The target is a DUF4440 domain-containing protein from Methanosarcinaceae.

Target sequence: MTTEDVLNTIENLSRQLQSAIGSQNTNEITKLYTENPKFLPRGGDIPQFDPLPENRWSKEYLSAYWEKVFRIPTMGCCKYIQRVNNIEVLGDVAYEIGTYHLAADTGVGEDLEEGAYFILWKKEDDQWKIAVHILNTGSSPKW

Starting minibinder sequence: MTAIERSAEYLREHGFRLVFYEAFPTGDETVELHVFTAFDRRTGDYHKVAVVETEDGPKEVFR

Predicted starting complex, target first:
Amino acid sequence: MTTEDVLNTIENLSRQLQSAIGSQNTNEITKLYTENPKFLPRGGDIPQFDPLPENRWSKEYLSAYWEKVFRIPTMGCCKYIQRVNNIEVLGDVAYEIGTYHLAADTGVGEDLEEGAYFILWKKEDDQWKIAVHILNTGSSPKW
Amino acid sequence: MTAIERSAEYLREHGFRLVFYEAFPTGDETVELHVFTAFDRRTGDYHKVAVVETEDGPKEVFR
């Protein structure tokens, strides 16, 4: 598999992630991740304000995070958009960095959050999965 | 000095107060991911900083 083939695959999986979040389909979200994903959302490692649970490296935690986002009652549908800055392929591992935007899909368009993201992709059993996913909320990187 | 120690020193020199760090094995012995949670005194916000270490040495790839 060439580097270009890997990049195309990761871009397609990244679009599937955006679609799964936009459809509020937690089963389709968690399918894109490894068995024990390292998900670090906004405030995730700030224990004096938002302590991480014991199950934080689990699909259960990942699913619970997005379910909480989807229950914001004034927002209707969520729209999650990633704008990739760079993807680097390192054999059976790749990382992706960029900016993200999470917004309500309403007639007036309300932002929930935006910032920079990092994804570590890992190839397992000929399938690329998200092993690490970091959201730096409020970050405005100058790449 | 290790890549983690160099990155930690760099972050402290650039206004960060380090809160946590964690090494995340990738399953590929030639690639390591090190993630720092740091308070940026300049912005008043917490940041994650990622360092990817390969055979060519450490590279800060994300803040």

All structures and binding effects described here are computed estimates that have not been tested by experiment.

The first mutant combined E22D, T26D and L33D, and predicted affinity fell sharply. In the starting binder, Glu22 formed a salt bridge with target Arg56, loop residue Thr26 touched target Leu120, and Leu33, in strand 2, lay against target Phe118, Leu120 and Val132. The mutant could not be placed reliably. Putting a carboxylate on that hydrophobic patch was a plausible cause, though the substitutions were not separated.

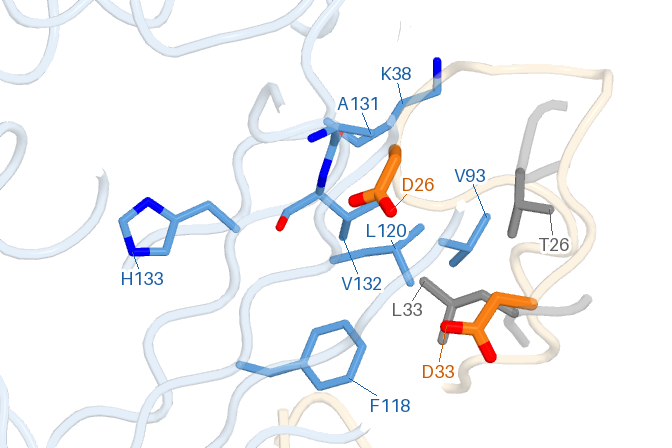
L33D and T26D overlaid on the earlier pose near target Phe118, Leu120 and Val132, with old side chains gray, new ones orange and target residues blue. Here and below, any dashes link polar atoms that lie close in one sampled model; only those that persist from model to model count as bonds in the text.

L33Y alone was predicted to diminish binding greatly. Again no dependable binding mode emerged. Tyrosine is bulkier than leucine and ends in a hydroxyl, so the patch around target Phe118 probably demanded the right shape as well as nonpolar character.

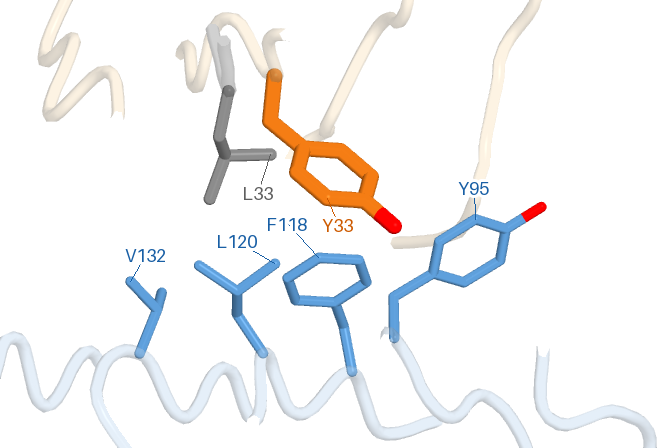
L33Y overlaid on the earlier pose, with target Tyr95, Phe118, Leu120 and Val132.

With E13R and T43R, predicted affinity rose. Binder position 13, in the helix, made no lasting contact before or after. In a loop, Arg43 reached target Ser139, which the threonine had not, and binder His47 gained contact with target Asn136. The longer side chain may have helped, but neither substitution could be credited alone. This became the best design so far.

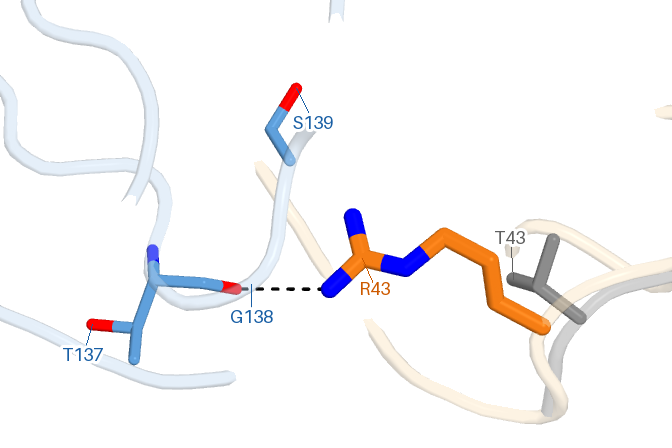
T43R beside target Thr137, Gly138 and Ser139.

Adding Y10R made predicted binding much stronger. The binder's helical Tyr10 had made no steady contact, whereas arginine lay against target Trp143, a residue whose aromatic face suits a guanidinium group. Binder His14, Phe16 and Tyr46 also gained contacts with target Trp143, Pro141 and Gly43, respectively, although the salt bridge to target Arg56 was lost. The benefit may have come from this wider rearrangement, and Y10R was kept.

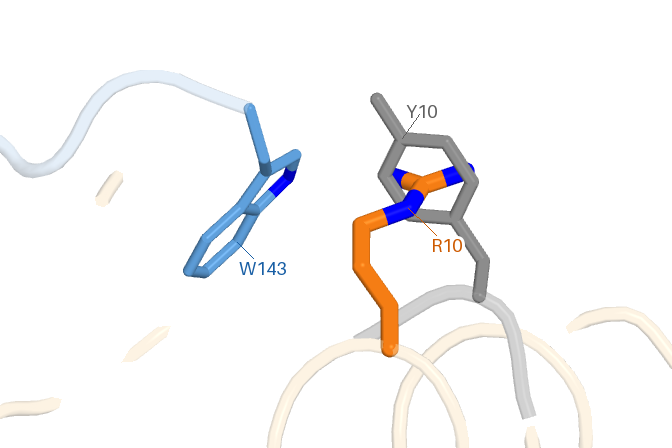
Y10R beside target Trp143.

The modelled interface improved with E9A, which was also carried forward. Neither residue at this binder position engaged the target, so contacts did not explain the gain. Alanine's preference for helices was one possible reason.

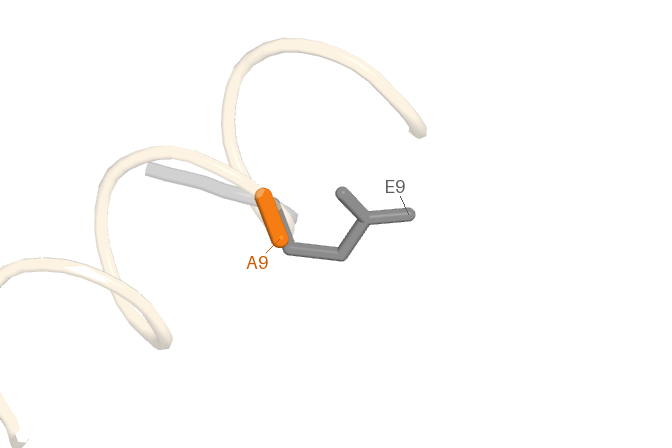
E9A, with no target residue close enough to be drawn.

L33F together with D45S was predicted to be very harmful. Binder Phe33 retained target Phe118 and Leu120 but exchanged Val132 for Tyr95, while binder Phe24 lost target Leu40. In strand 3, Ser45 gave up the aspartate's faint contact with target Gly43, Gly44 and Thr137. A poor aromatic fit at position 33 would agree with L33Y, though D45S may have contributed.

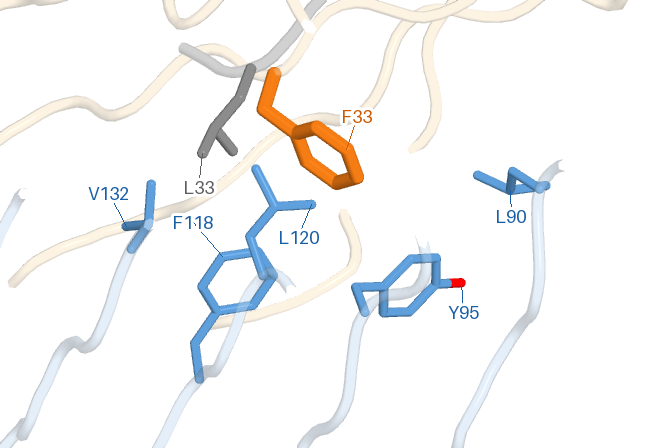
L33F among target Leu90, Tyr95, Phe118, Leu120 and Val132.

For R10L, F20S and F62Q, predicted affinity fell steeply. The binder's Leu10 lost target Trp143, and its Ser20 lost target Gln48. In strand 4, Phe62 had nestled among target Ile97, Ala116, Tyr117, Phe118, Ile134 and Asn136. Glutamine kept only Phe118 and a hydrogen bond to the Ala116 backbone. That bond was probably poor compensation for a buried ring, but all three substitutions removed contacts.

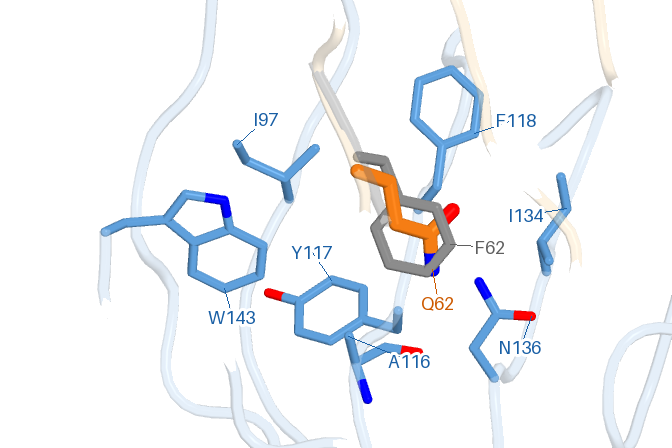
F62Q with target Ile97, Ala116, Tyr117, Phe118, Ile134 and Asn136.

Predicted binding was far weaker with L33E and T54M, and the binder's placement became uncertain. Its loop residue Thr54 had only grazed target Leu90, while Leu33 had covered the hydrophobic patch. The cost of burying glutamate was therefore the likelier explanation.

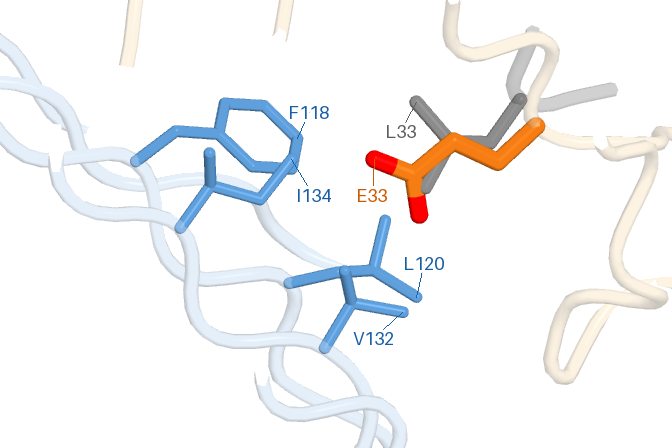
L33E overlaid on the earlier pose, with target Phe118, Leu120, Val132 and Ile134.

F16Y made the modelled interface deteriorate markedly. In the loop after the binder's helix, phenylalanine had touched target Pro141 and Trp143, but tyrosine kept only Trp143. Binder Val19 and Phe20 lost target Phe49 and Gln48, and binder His47 lost its hydrogen bond to target Asn136. The added hydroxyl may have disturbed how the whole binder sat.

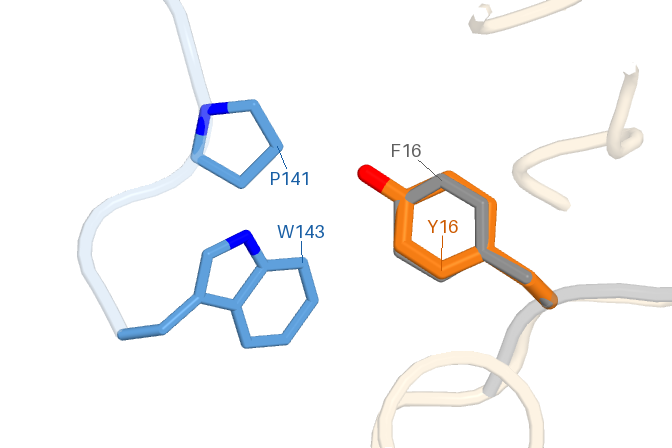
F16Y beside target Pro141 and Trp143.

E32Y was predicted to diminish binding. Neither side chain at this position in strand 2 made steady contact, yet binder Val19, Phe20 and Thr37 lost target Phe49, Gln48 and Ile46, respectively. The effect appeared indirect, and its cause was unclear.

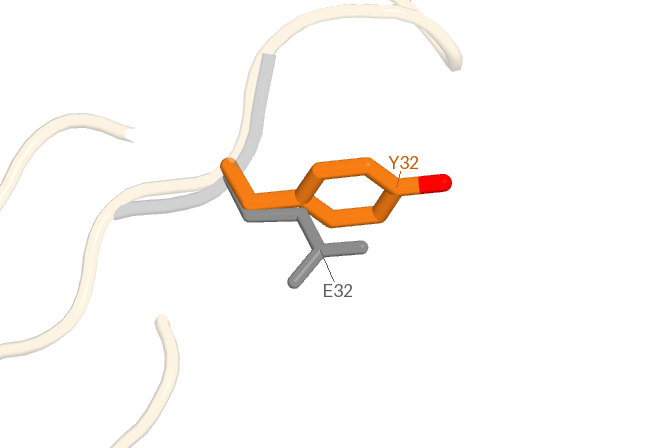
E32Y, with no target residue within drawing range.

Predicted affinity fell with H14D. The binder's histidine had rested against target Trp143, and aspartate did not. Binder Arg10 also lost that tryptophan, and Phe16 lost target Pro141. A negative charge was probably ill suited to the indole ring and the target's C-terminus.

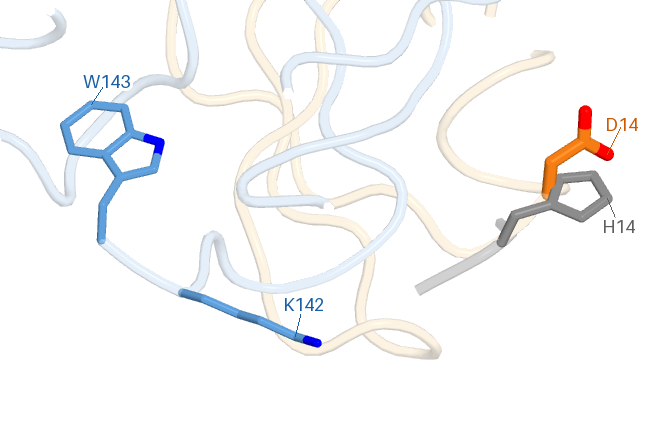
H14D near target Lys142 and Trp143.

The combination of F16Y, T37A and R43T was predicted to be strongly harmful. The binder shifted, and its Tyr16 held neither target Pro141 nor Trp143. Ala37, in strand 2, lost target Ile46 and merely brushed Leu40, while Thr43 lacked the arginine's hydrogen bond to the backbone of target Thr137. F16Y had been damaging alone and could have accounted for much of this.

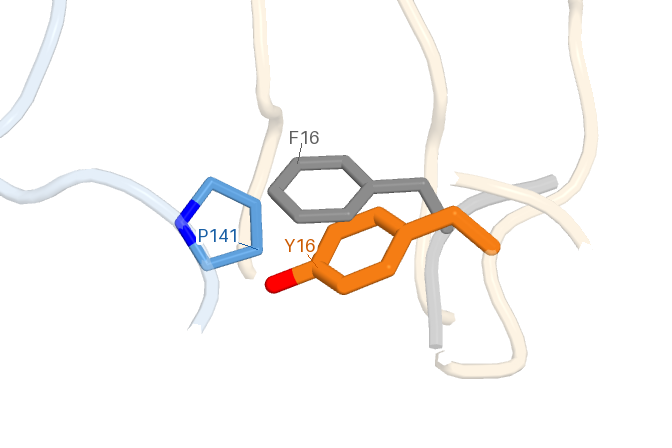
F16Y near target Pro141, with the old binder overlaid on the new pose.

E22R gave weaker predicted binding. The glutamate in the binder's first strand had by now only skimmed target Gln48 and Trp57. Arginine lay against Trp57 but brought its positive charge close to target Arg56, and binder Leu33 lost target Leu120. Repulsion plausibly outweighed both the ring contact and a new salt bridge between binder Asp45 and target Arg42.

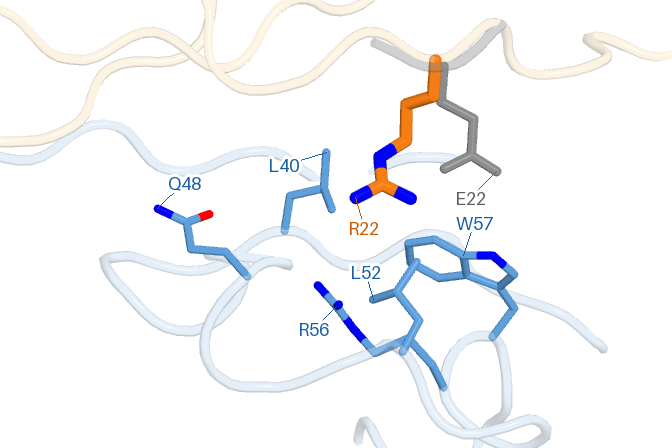
E22R with target Leu40, Gln48, Leu52, Arg56 and Trp57.

H14N was predicted to be harmless, though it offered no clear gain and was not kept. Like histidine, the binder's asparagine stayed against target Trp143. Since asparagine and aspartate are nearly the same size, the comparison with H14D pointed to charge as the problem there.

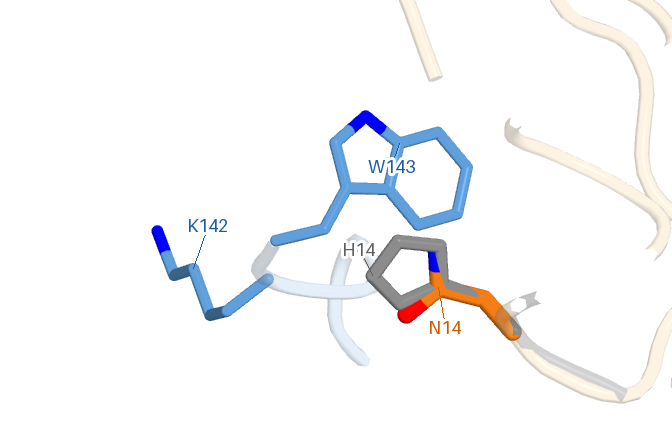
H14N near target Lys142 and Trp143.

With G27L, the modelled interface deteriorated severely. The binder's loop glycine had scarcely reached target Lys122, whereas leucine met both Lys122 and Glu124. However, binder Thr26 lost target Leu120, and Val19 and Phe20 lost their partners too. The loop may have needed glycine's backbone freedom, and charged neighbors offered leucine little in return.

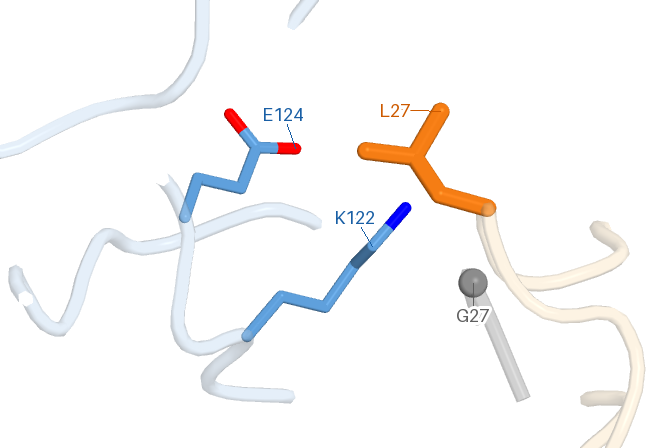
G27L beside target Lys122 and Glu124.

P25Q was predicted to be harmful. At the end of the binder's first strand, proline's light touch on target Lys38 disappeared. More tellingly, binder Phe24 lost target Leu40 and Trp57, and Leu33 lost target Leu120. Proline's rigidity probably helped position these hydrophobic side chains.

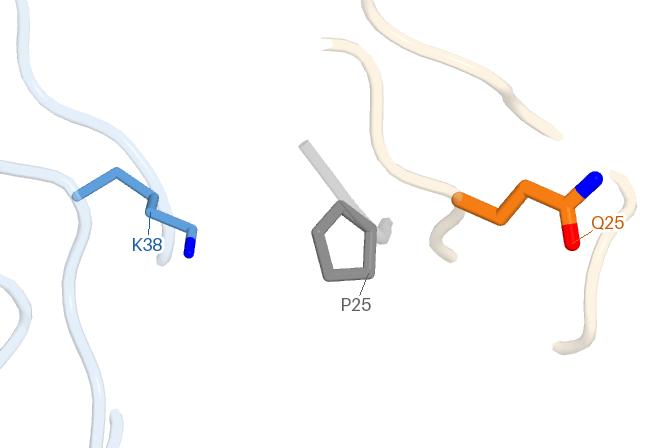
P25Q near target Lys38.

V61P left predicted affinity about level and was not retained. In strand 4 of the binder, valine had touched target Tyr95 and Phe118, while proline kept only Tyr95. Binder Val52 picked up Phe118, and binder Lys59 formed a salt bridge with target Glu88. These gains may have offset the losses, which included binder Glu60's hold on target Trp143.

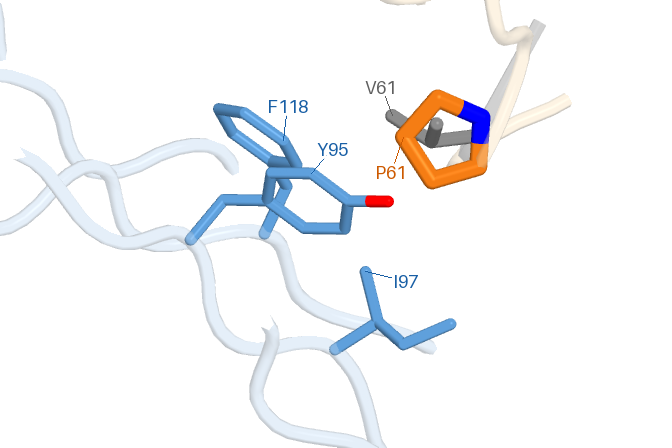
V61P with target Tyr95, Ile97 and Phe118.

Y21N, E32Y and T37A together were predicted to boost binding. Binder positions 21 and 32 made no steady contact before or after, and Ala37 only brushed target Ile46 and Phe49, where threonine had rested on Ile46. The binder shifted, bringing its Arg17 against target Phe49 and its Val19 against target Ile46 and Pro47. Meanwhile, binder Arg10, Phe16 and Phe20 released target Trp143, Pro141 and Gln48, so those contacts were evidently dispensable in this pose. Because E32Y alone had been unfavorable, the gain seemed to depend on context, and no single substitution could claim it. The trio was carried forward in the best design so far.

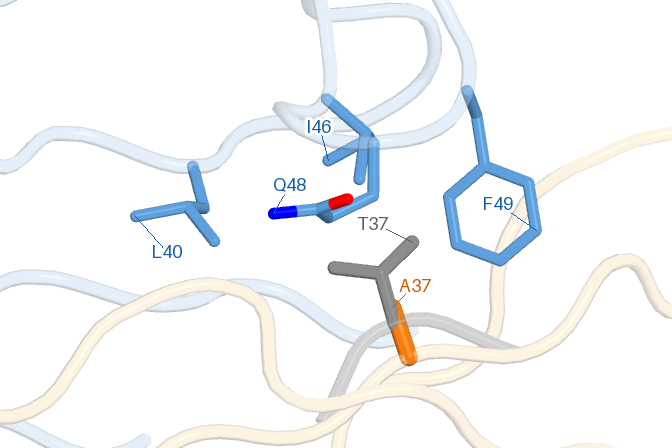
T37A with target Leu40, Ile46, Gln48 and Phe49.

Predicted binding was essentially unchanged by R41E and R43T, which were not adopted. Binder position 41 stayed clear of the target. Arg43 now only grazed target Thr137, Gly138 and Ser139, and threonine kept a faint contact with Thr137. Neighboring binder Arg42 gained hydrogen bonds to target Ser139, perhaps balancing those lost from binder Tyr46 to target Asp50 and from binder Lys48 to the backbone of target Pro41.

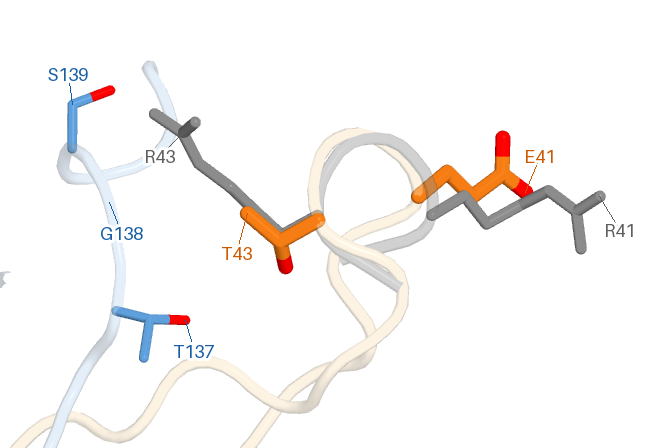
R43T and R41E near target Thr137, Gly138 and Ser139.

The best design overall carried E9A, Y10R, E13R, Y21N, E32Y, T37A and T43R. Its interface was modelled with confidence, and its predicted binding was far stronger than that of the starting binder.

Final sequence: MTAIERSAARLRRHGFRLVFNEAFPTGDETVYLHVFAAFDRRRGDYHKVAVVETEDGPKEVFR

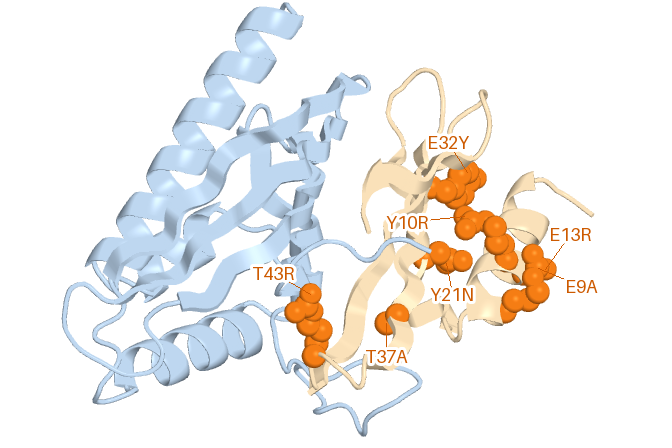
The final complex, with the target pale blue, the binder pale orange and side chains that differ from the start shown as orange spheres.

For this target, the predictions favor a binder that covers the hydrophobic face of the strands with well-fitted nonpolar side chains. Binder Leu33 belongs against target Phe118, Leu120 and Val132, and every mutant with an acidic or aromatic residue there fared much worse. Binder Phe62 fills the site around target Ile97 and Ile134, supported by Phe20, Phe24, Val35, Ala50 and Val52 across the same face. Binder His47 and Lys48 add hydrogen bonds to target Asn136, although these supporting roles were not tested individually.

At the edges, the models favor phenylalanine over tyrosine at binder position 16 and an uncharged histidine or asparagine at 14, both beside target Trp143. They also prefer arginine to tyrosine at 10, even though its direct contact did not persist. Glutamate suits position 22, where it finally paired with target Lys38. The changes to avoid are a positive charge there, a negative charge at 14, and substitutions that disturb binder Pro25 or Gly27, which appear to shape the backbone beside the hydrophobic contacts.